Side-chain swaps in a minibinder against a DUF302 protein

The target is a DUF302 domain-containing protein from Chromatiaceae.

Target sequence: MRFRSLLIGAFAALTSATQAGGYAVYQSDSSFVDVMDGLKLAIEERGMYINNVMHIGEMLERTGKDLGMNEPIYTQANSIEFCSAVLSRKMAAENPEWIINCPFVVAVYTLPDRSDITYVVHHAIPPDQIENSAVMKEVAEMLRGVAESAVSW

Starting binder: QRRRRAELLEKATKIIEQLIDDMRAFNPNDEITDDDLEAFRRILRRYGFDDEDEIDEIIAEILRRQ

Co-folded model of the target and the binder:
């Protein structure tokens, strides 16, 4: 009995997400590299291919120098683009406009004034799609699952 | 111990095979890249394999059966 209560408490503390303005944001005490590795693993162990990793933080730093826009934004920031042949077909079969969801994007970033926190963010699936579409509920649960796994380490 | 290791290998192999299927769905004519191999290594390490030579032998066997 005592050990079950401790495990539940620990998981609840680690899985907090903020959802406002169409985004879900997660926090981790782990390093940027560890969260990135955890995110890649979480996607790949679901059998989904990672199509691209965009190095957003490096791009912004490089172009900021060229443009005279030198205020720091991120310490590190990448996005991961991935999809699933199965989920893509299911989404397109239900609504052809949902091609816009492939690729899925999950981003990881750190901030200059919070070196102790790594953030993970993805788009929120609209609640009405979750309510009315089994496939979009599956997509929403997958996005939450890979983000939660990435920040649990 | 030996039973648990065989179970972990079976699980990791199945995931890698699913990942290869998804890779082929998106890139049917492409060769396996270094990034793809690192994805397979990441999965095996997650499932408790820590000898990199053994990991590469496991990956080679999986790819040979494909």
């Amino acid at each position: 009995m005592r050990f079950r209560s401790l495990l539940i408490g620990a998981f609840a503390a680690l899985t907090s997400a903020t959802q406002a303005g169409g985004y879900a944001v997660y926090q981790s005490d782990s390093s940027f590299v560890d969260v990135m590795d955890g995110l890649k693993l979480a996607i790949e162990e679901r059998g989904m291919y990672i199509n691209n990793v965009m190095h957003i933080g490096e791009m912004l730093e490089r172009t900021g120098k060229d443009l005279g826009m030198n205020e720091p934004i991120y310490t590190q920031a990448n996005s991961i683009e991935f999809c699933s042949a199965v989920l893509s077909r299911k989404m397109a079969a239900e609504n052809p406009e949902w091609i816009i969801n492939c690729p899925f994007v999950v981003a990881v970033y750190t901030l200059p004034d919070r070196s102790d926190i790594t953030y993970v963010v993805h788009h929120a699936i609209p609640p009405d799609q979750i309510e009315n579409s089994a496939v979009m509920k599956e997509v929403a649960e997958m996005l939450r699952g890979v983000a939660e796994s990435a920040v649990s380490w | 111990q030996r039973r648990r290791r065989a179970e972990l290998l079976e699980k990791a192999t199945k995931i890698i095979e699913q990942l290869i299927d998804d890779m082929r769905a998106f890139n049917p004519n492409d060769e396996i890249t270094d990034d793809d191999l690192e994805a397979f290594r990441r999965i095996l390490r997650r499932y408790g394999f820590d000898d990199e030579d053994e990991i590469d032998e496991i990956i080679a066997e999986i790819l040979r059966r494909q």

Every structure and binding effect here is a computational prediction; none was measured in a laboratory.

The starting binder is the baseline until a step improves on it. Its L19 rests against target E44, M48 and Y49, while R42 touches K40 and L41 and forms a salt bridge with E44. Is L19N/R42K enhancing, neutral or detrimental for predicted affinity? Strongly detrimental. No reliable bound structure emerges. Polar asparagine may suit leucine's snug position poorly, but either swap could be responsible.

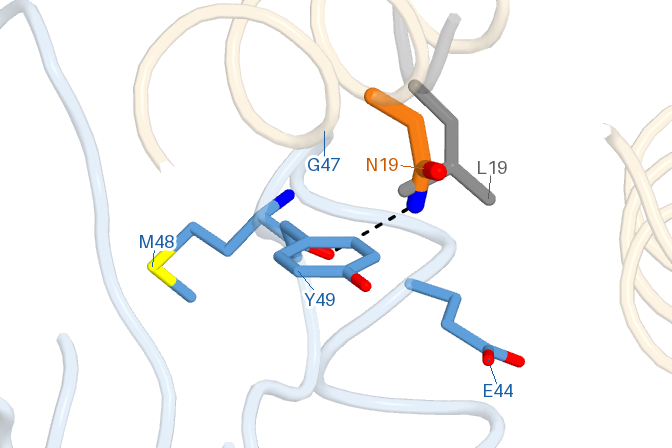
L19N beside target E44, G47, M48 and Y49, with the old side chain gray, the new one orange and target residues blue. Each close-up shows one of several predicted models, with close polar atoms joined by dashes; some don't hold up in repeat predictions, and the text doesn't count them.

Q18P/L19V changes the same leucine and binder Q18, which grazes target G47. Which is predicted to bind more tightly, variant or baseline? The baseline, by far. The variant's placement is uncertain. Proline may disturb the middle of the first helix, and valine has less reach than leucine.

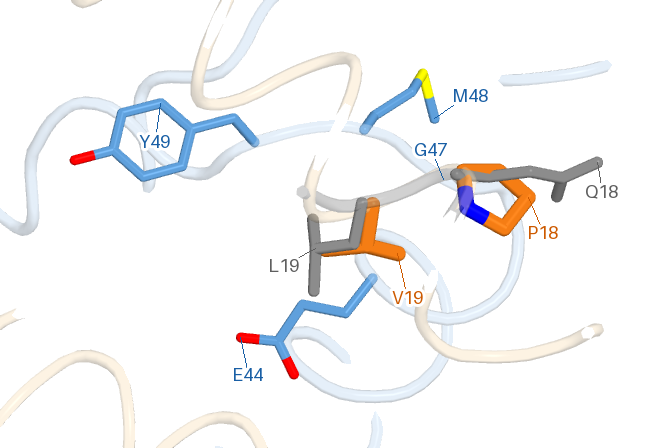
Q18P/L19V laid onto the baseline pose, near target E44, G47, M48 and Y49.

L19R/F26L again replaces the leucine, along with binder F26, which lies against target C83, S84 and A85. Does this make a weaker binder in the model? Yes, much weaker, with no dependable pose. Crowding a charge into one site and removing a ring from the other are both plausible costs.

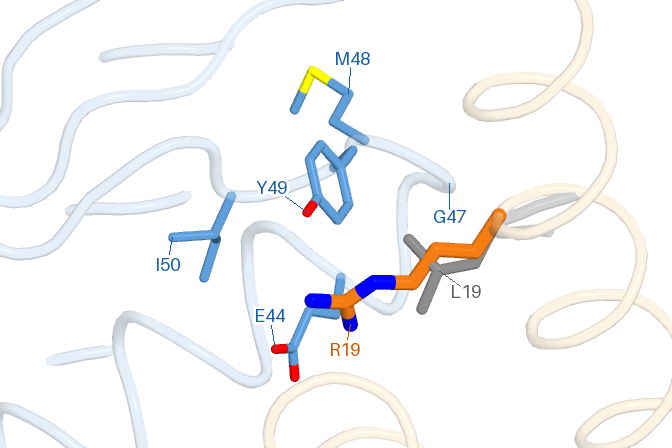
L19R laid onto the baseline pose, near target E44 and G47 through I50.

Binder A39, in the second helix, sits against target E44. Does A39M do anything to predicted binding? Yes, it weakens it, and the bound arrangement becomes uncertain. This lone swap suggests there is little room for a longer side chain.

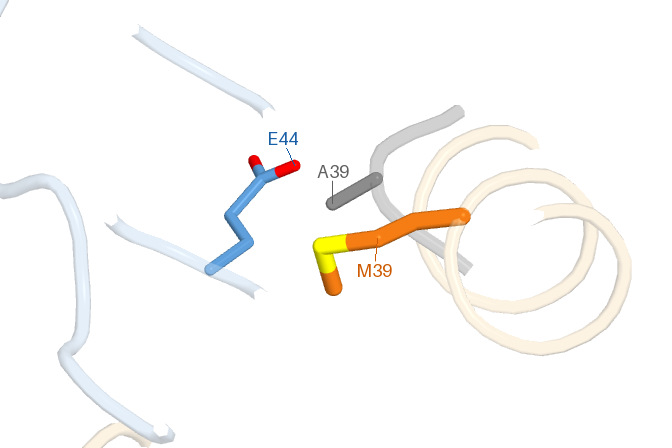
A39M beside target E44.

Binder D22 touches target Y49 and hydrogen-bonds to the backbone of Y49 and A85. A25 skims A85, and F26 covers C83 through A85. Is D22P/A25I/F26L predicted to be better, worse or a tie? Far worse, without a trustworthy pose. Proline cannot make those side-chain hydrogen bonds and may bend the helix, though the other swaps could contribute.

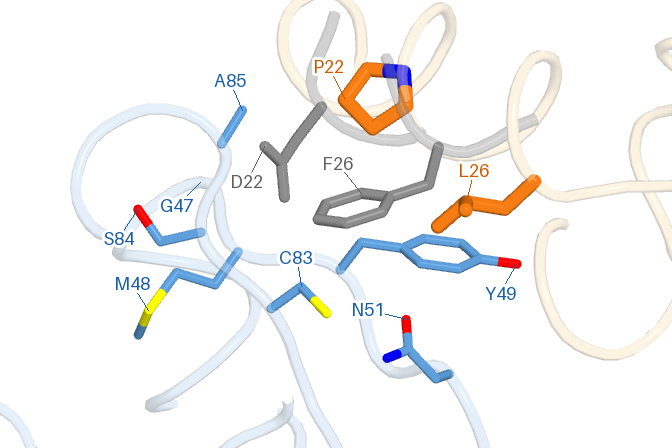
D22P and F26L near target G47 through Y49, N51 and C83 through A85.

Binder I15 leans on target E45, and R46 on L41. Should I15N/R46L be avoided? Yes, predicted binding drops sharply. The model finds no convincing placement, so contacts cannot show which swap does the harm.

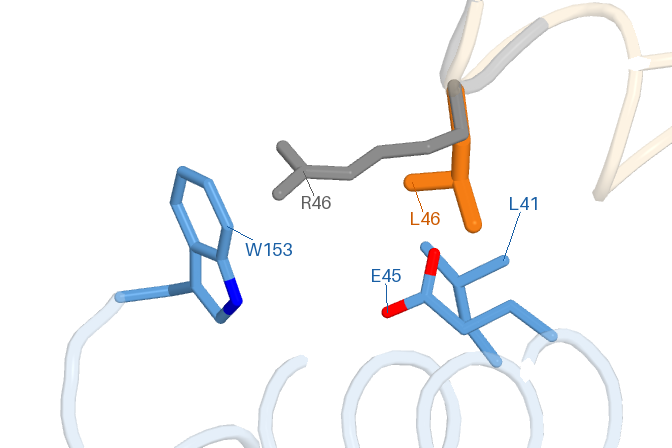
R46L laid onto the baseline pose, near target L41, E45 and W153.

I15Y/F26V alters the binder's contacts with target E45 and C83 through A85. How would you classify its predicted effect? Heavily detrimental, with the pose unresolved. Valine probably cannot cover the stretch that phenylalanine does, and tyrosine may be too bulky at 15.

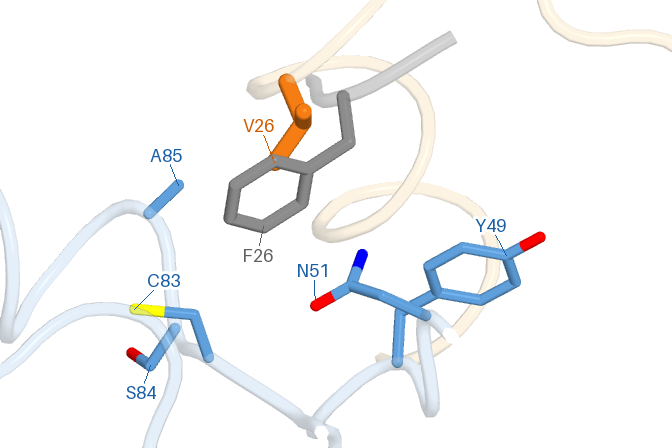
F26V laid onto the baseline pose, near target Y49, N51 and C83 through A85.

D22H/F26I/R42W replaces the binder's hydrogen-bonding aspartate, the ring over target C83 through A85, and the arginine paired with E44. Does variant or baseline bind more tightly in the model? The baseline, by a wide margin. The variant has no credible pose, perhaps because three anchors change at once.

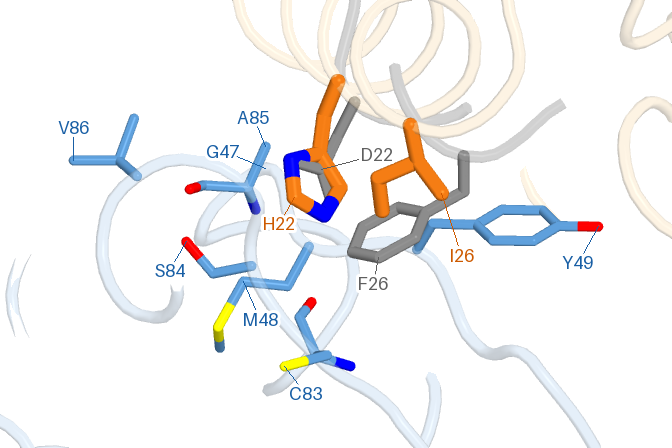
D22H and F26I laid onto the baseline pose, near target G47 through Y49 and C83 through V86.

Binder M23 lies against target Y49. Might M23K weaken predicted binding? It strengthens it, in fact, and becomes the baseline. Lysine keeps the contact and adds a hydrogen bond to Y49, so a long chain with a polar tip seems to suit this tyrosine. Elsewhere, F26 reaches target C102, while L19 loses touch with Y49 and R42 with L41.

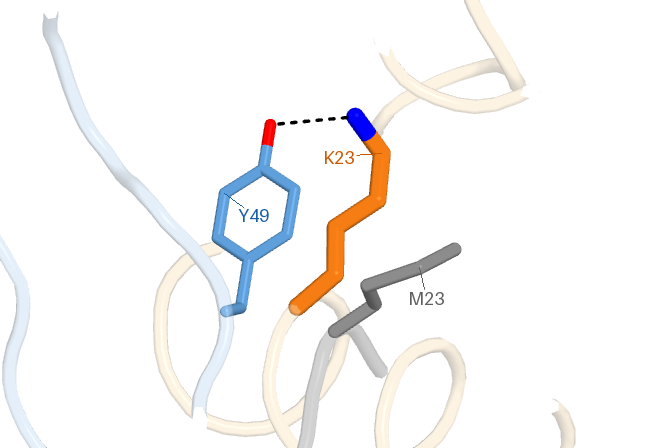
M23K beside target Y49.

Binder D22 still touches target Y49 and bonds to the backbone of Y49 and A85. Does D22N affect modelled binding at all? Yes, it weakens it. Asparagine bonds to the backbone of G47 and A85 and loses Y49, which may be a poor trade in this setting.

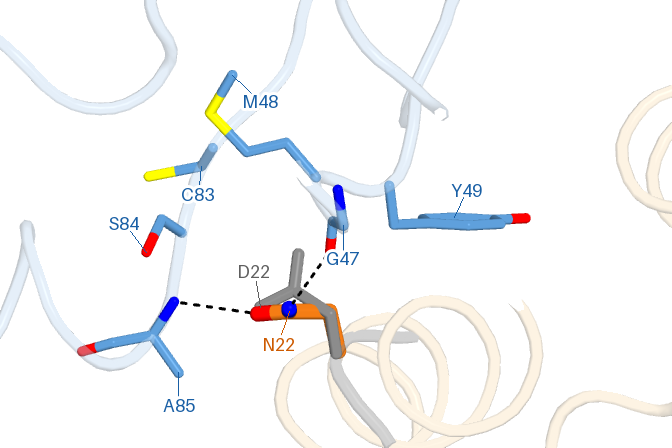
D22N near target G47 through Y49 and C83 through A85.

L19I/D22N/E61R combines that swap with changes to binder L19, now against target E44, G47 and M48, and E61, which has no steady target contact. Is the prediction better, worse or a tie? Better, and all three swaps enter the baseline. I19 touches E44 and G47, N22 again bonds to G47 and A85, and R61 makes no lasting contact. Since D22N alone hurt, the gain apparently depends on one or both companions, but the contacts do not explain how.

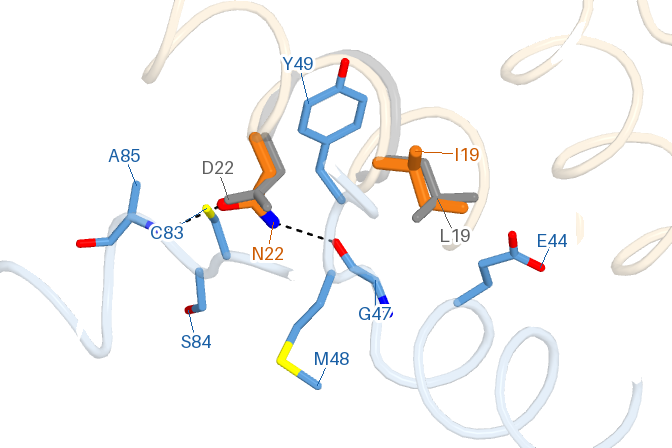
L19I and D22N near target E44, G47 through Y49 and C83 through A85.

I19R/N22E/R42S replaces those new binder residues at 19 and 22, plus the arginine bridging to target E44. Should it be avoided? Yes, computed binding falls steeply and the pose becomes unreliable. Longer, charged residues may fit badly around G47, and serine cannot form the salt bridge.

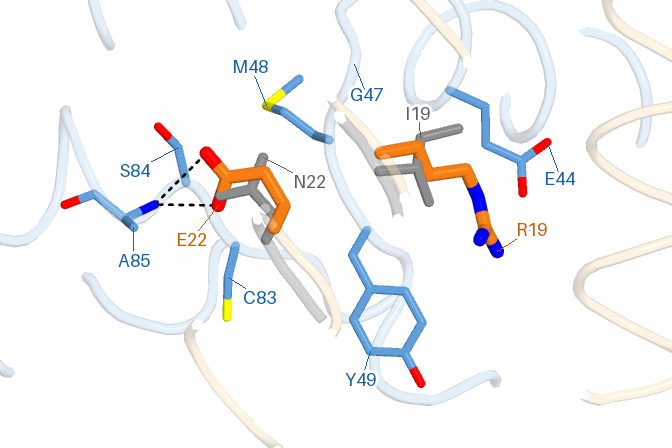
I19R and N22E near target E44, G47 through Y49 and C83 through A85.

Binder I15 touches target E45, and I43 touches E44 and E45. Is I15P/I43V enhancing, neutral or detrimental in the model? Enhancing, so both swaps join the baseline. P15 keeps E45, while V43 keeps only E44. I19 gains a backbone-to-backbone hydrogen bond with target G47, and K23 loses its hydrogen bond to Y49. The smaller residues may let the first helix settle closer, although neither is tested alone.

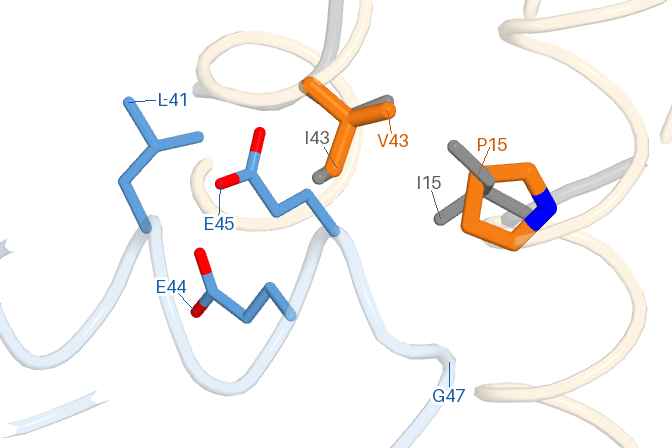
I15P/I43V near target L41, E44, E45 and G47.

Binder K23 rests on target Y49, F26 on C83 through A85, and V43 on E44. Which has the tighter predicted binding, K23R/F26W/V43L or the baseline? The baseline. The variant shifts position. R23 adds a salt bridge to E44, W26 adds M48, Y49 and a hydrogen bond to the G47 backbone, and L43 moves to W153. Despite further gains by I19 and N22, P15 leaves E45, Q18 leaves G47, and I19 loses its backbone bond. The extra bulk seems to displace a better fit.

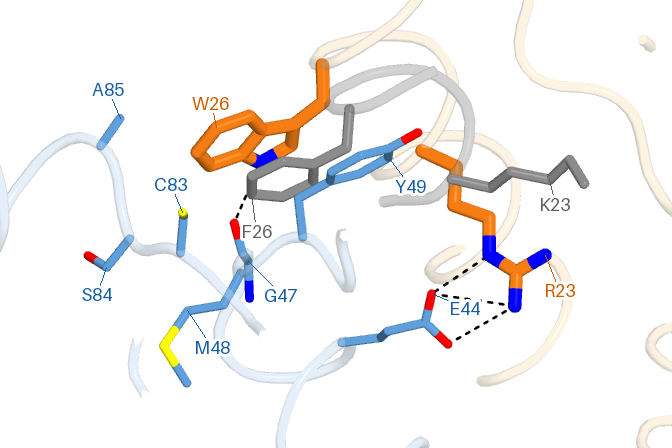
K23R and F26W, with the old binder laid onto the new pose, near target E44, G47 through Y49 and C83 through A85.

Binder N27, in a loop, brushes target Y49, while R46 touches L41 and forms a salt bridge with E45. Would N27A/R46K make a weaker binder? It is predicted to be stronger, and becomes the baseline. A27 still only brushes Y49, and K46 keeps L41 but loses the bridge. These contacts do not account for the gain.

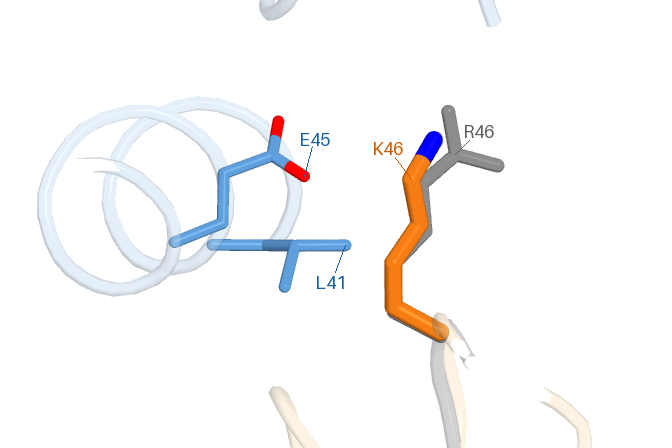
R46K beside target L41 and E45.

Binder R42 lies along target K40 and L41 and pairs with E44, despite the nearby positive charge of K40. Does R42F do anything to predicted binding? Yes, it weakens it greatly. Phenylalanine makes only glancing contact with L41 and E44. Arginine's reach and salt bridge probably outweigh any repulsion from K40.

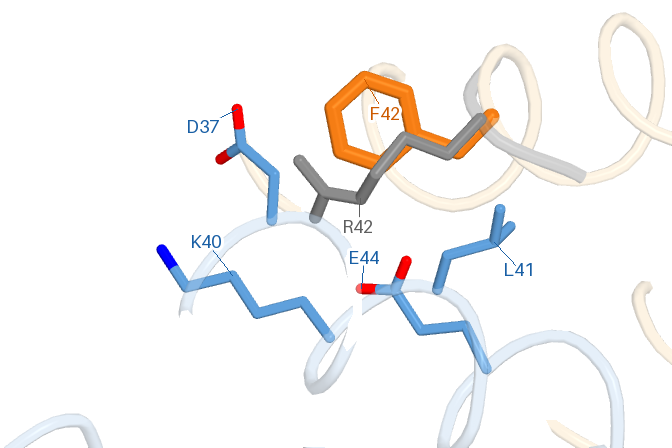
R42F near target D37, K40, L41 and E44.

The best design carries I15P, L19I, D22N, M23K, N27A, I43V, R46K and E61R. It has a confidently modelled interface and is predicted to bind far better than the start.

Final binder: QRRRRAELLEKATKPIEQIIDNKRAFAPNDEITDDDLEAFRRVLRKYGFDDEDEIDEIIARILRRQ

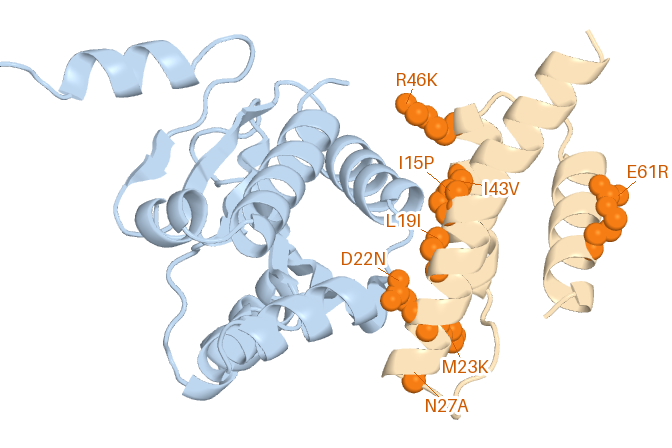
The final complex, with the target pale blue, the binder pale orange and side chains changed from the start as orange spheres.

Against this target, the predictions favor a binder whose first helix follows E44 through Y49 and reaches C83 through A85, with its second helix against K40, L41 and E44. On the binder, they favor isoleucine or leucine at 19, lysine at 23 against Y49, and phenylalanine at 26, although every replacement of that ring came with other swaps. Position 22 suits a short side chain that hydrogen-bonds to the target backbone, with asparagine helping only as part of a combination. Arginine at 42, paired with E44, and a small residue at 39 are each supported by a single swap. P15 with V43, and A27 with K46, are favored as pairs.

The predictions argue against methionine at 39 and phenylalanine at 42. Less directly, they disfavor polar or charged residues at 19, proline at 18 or 22, and enlarging 23, 26 and 43 together, even when that adds new contacts.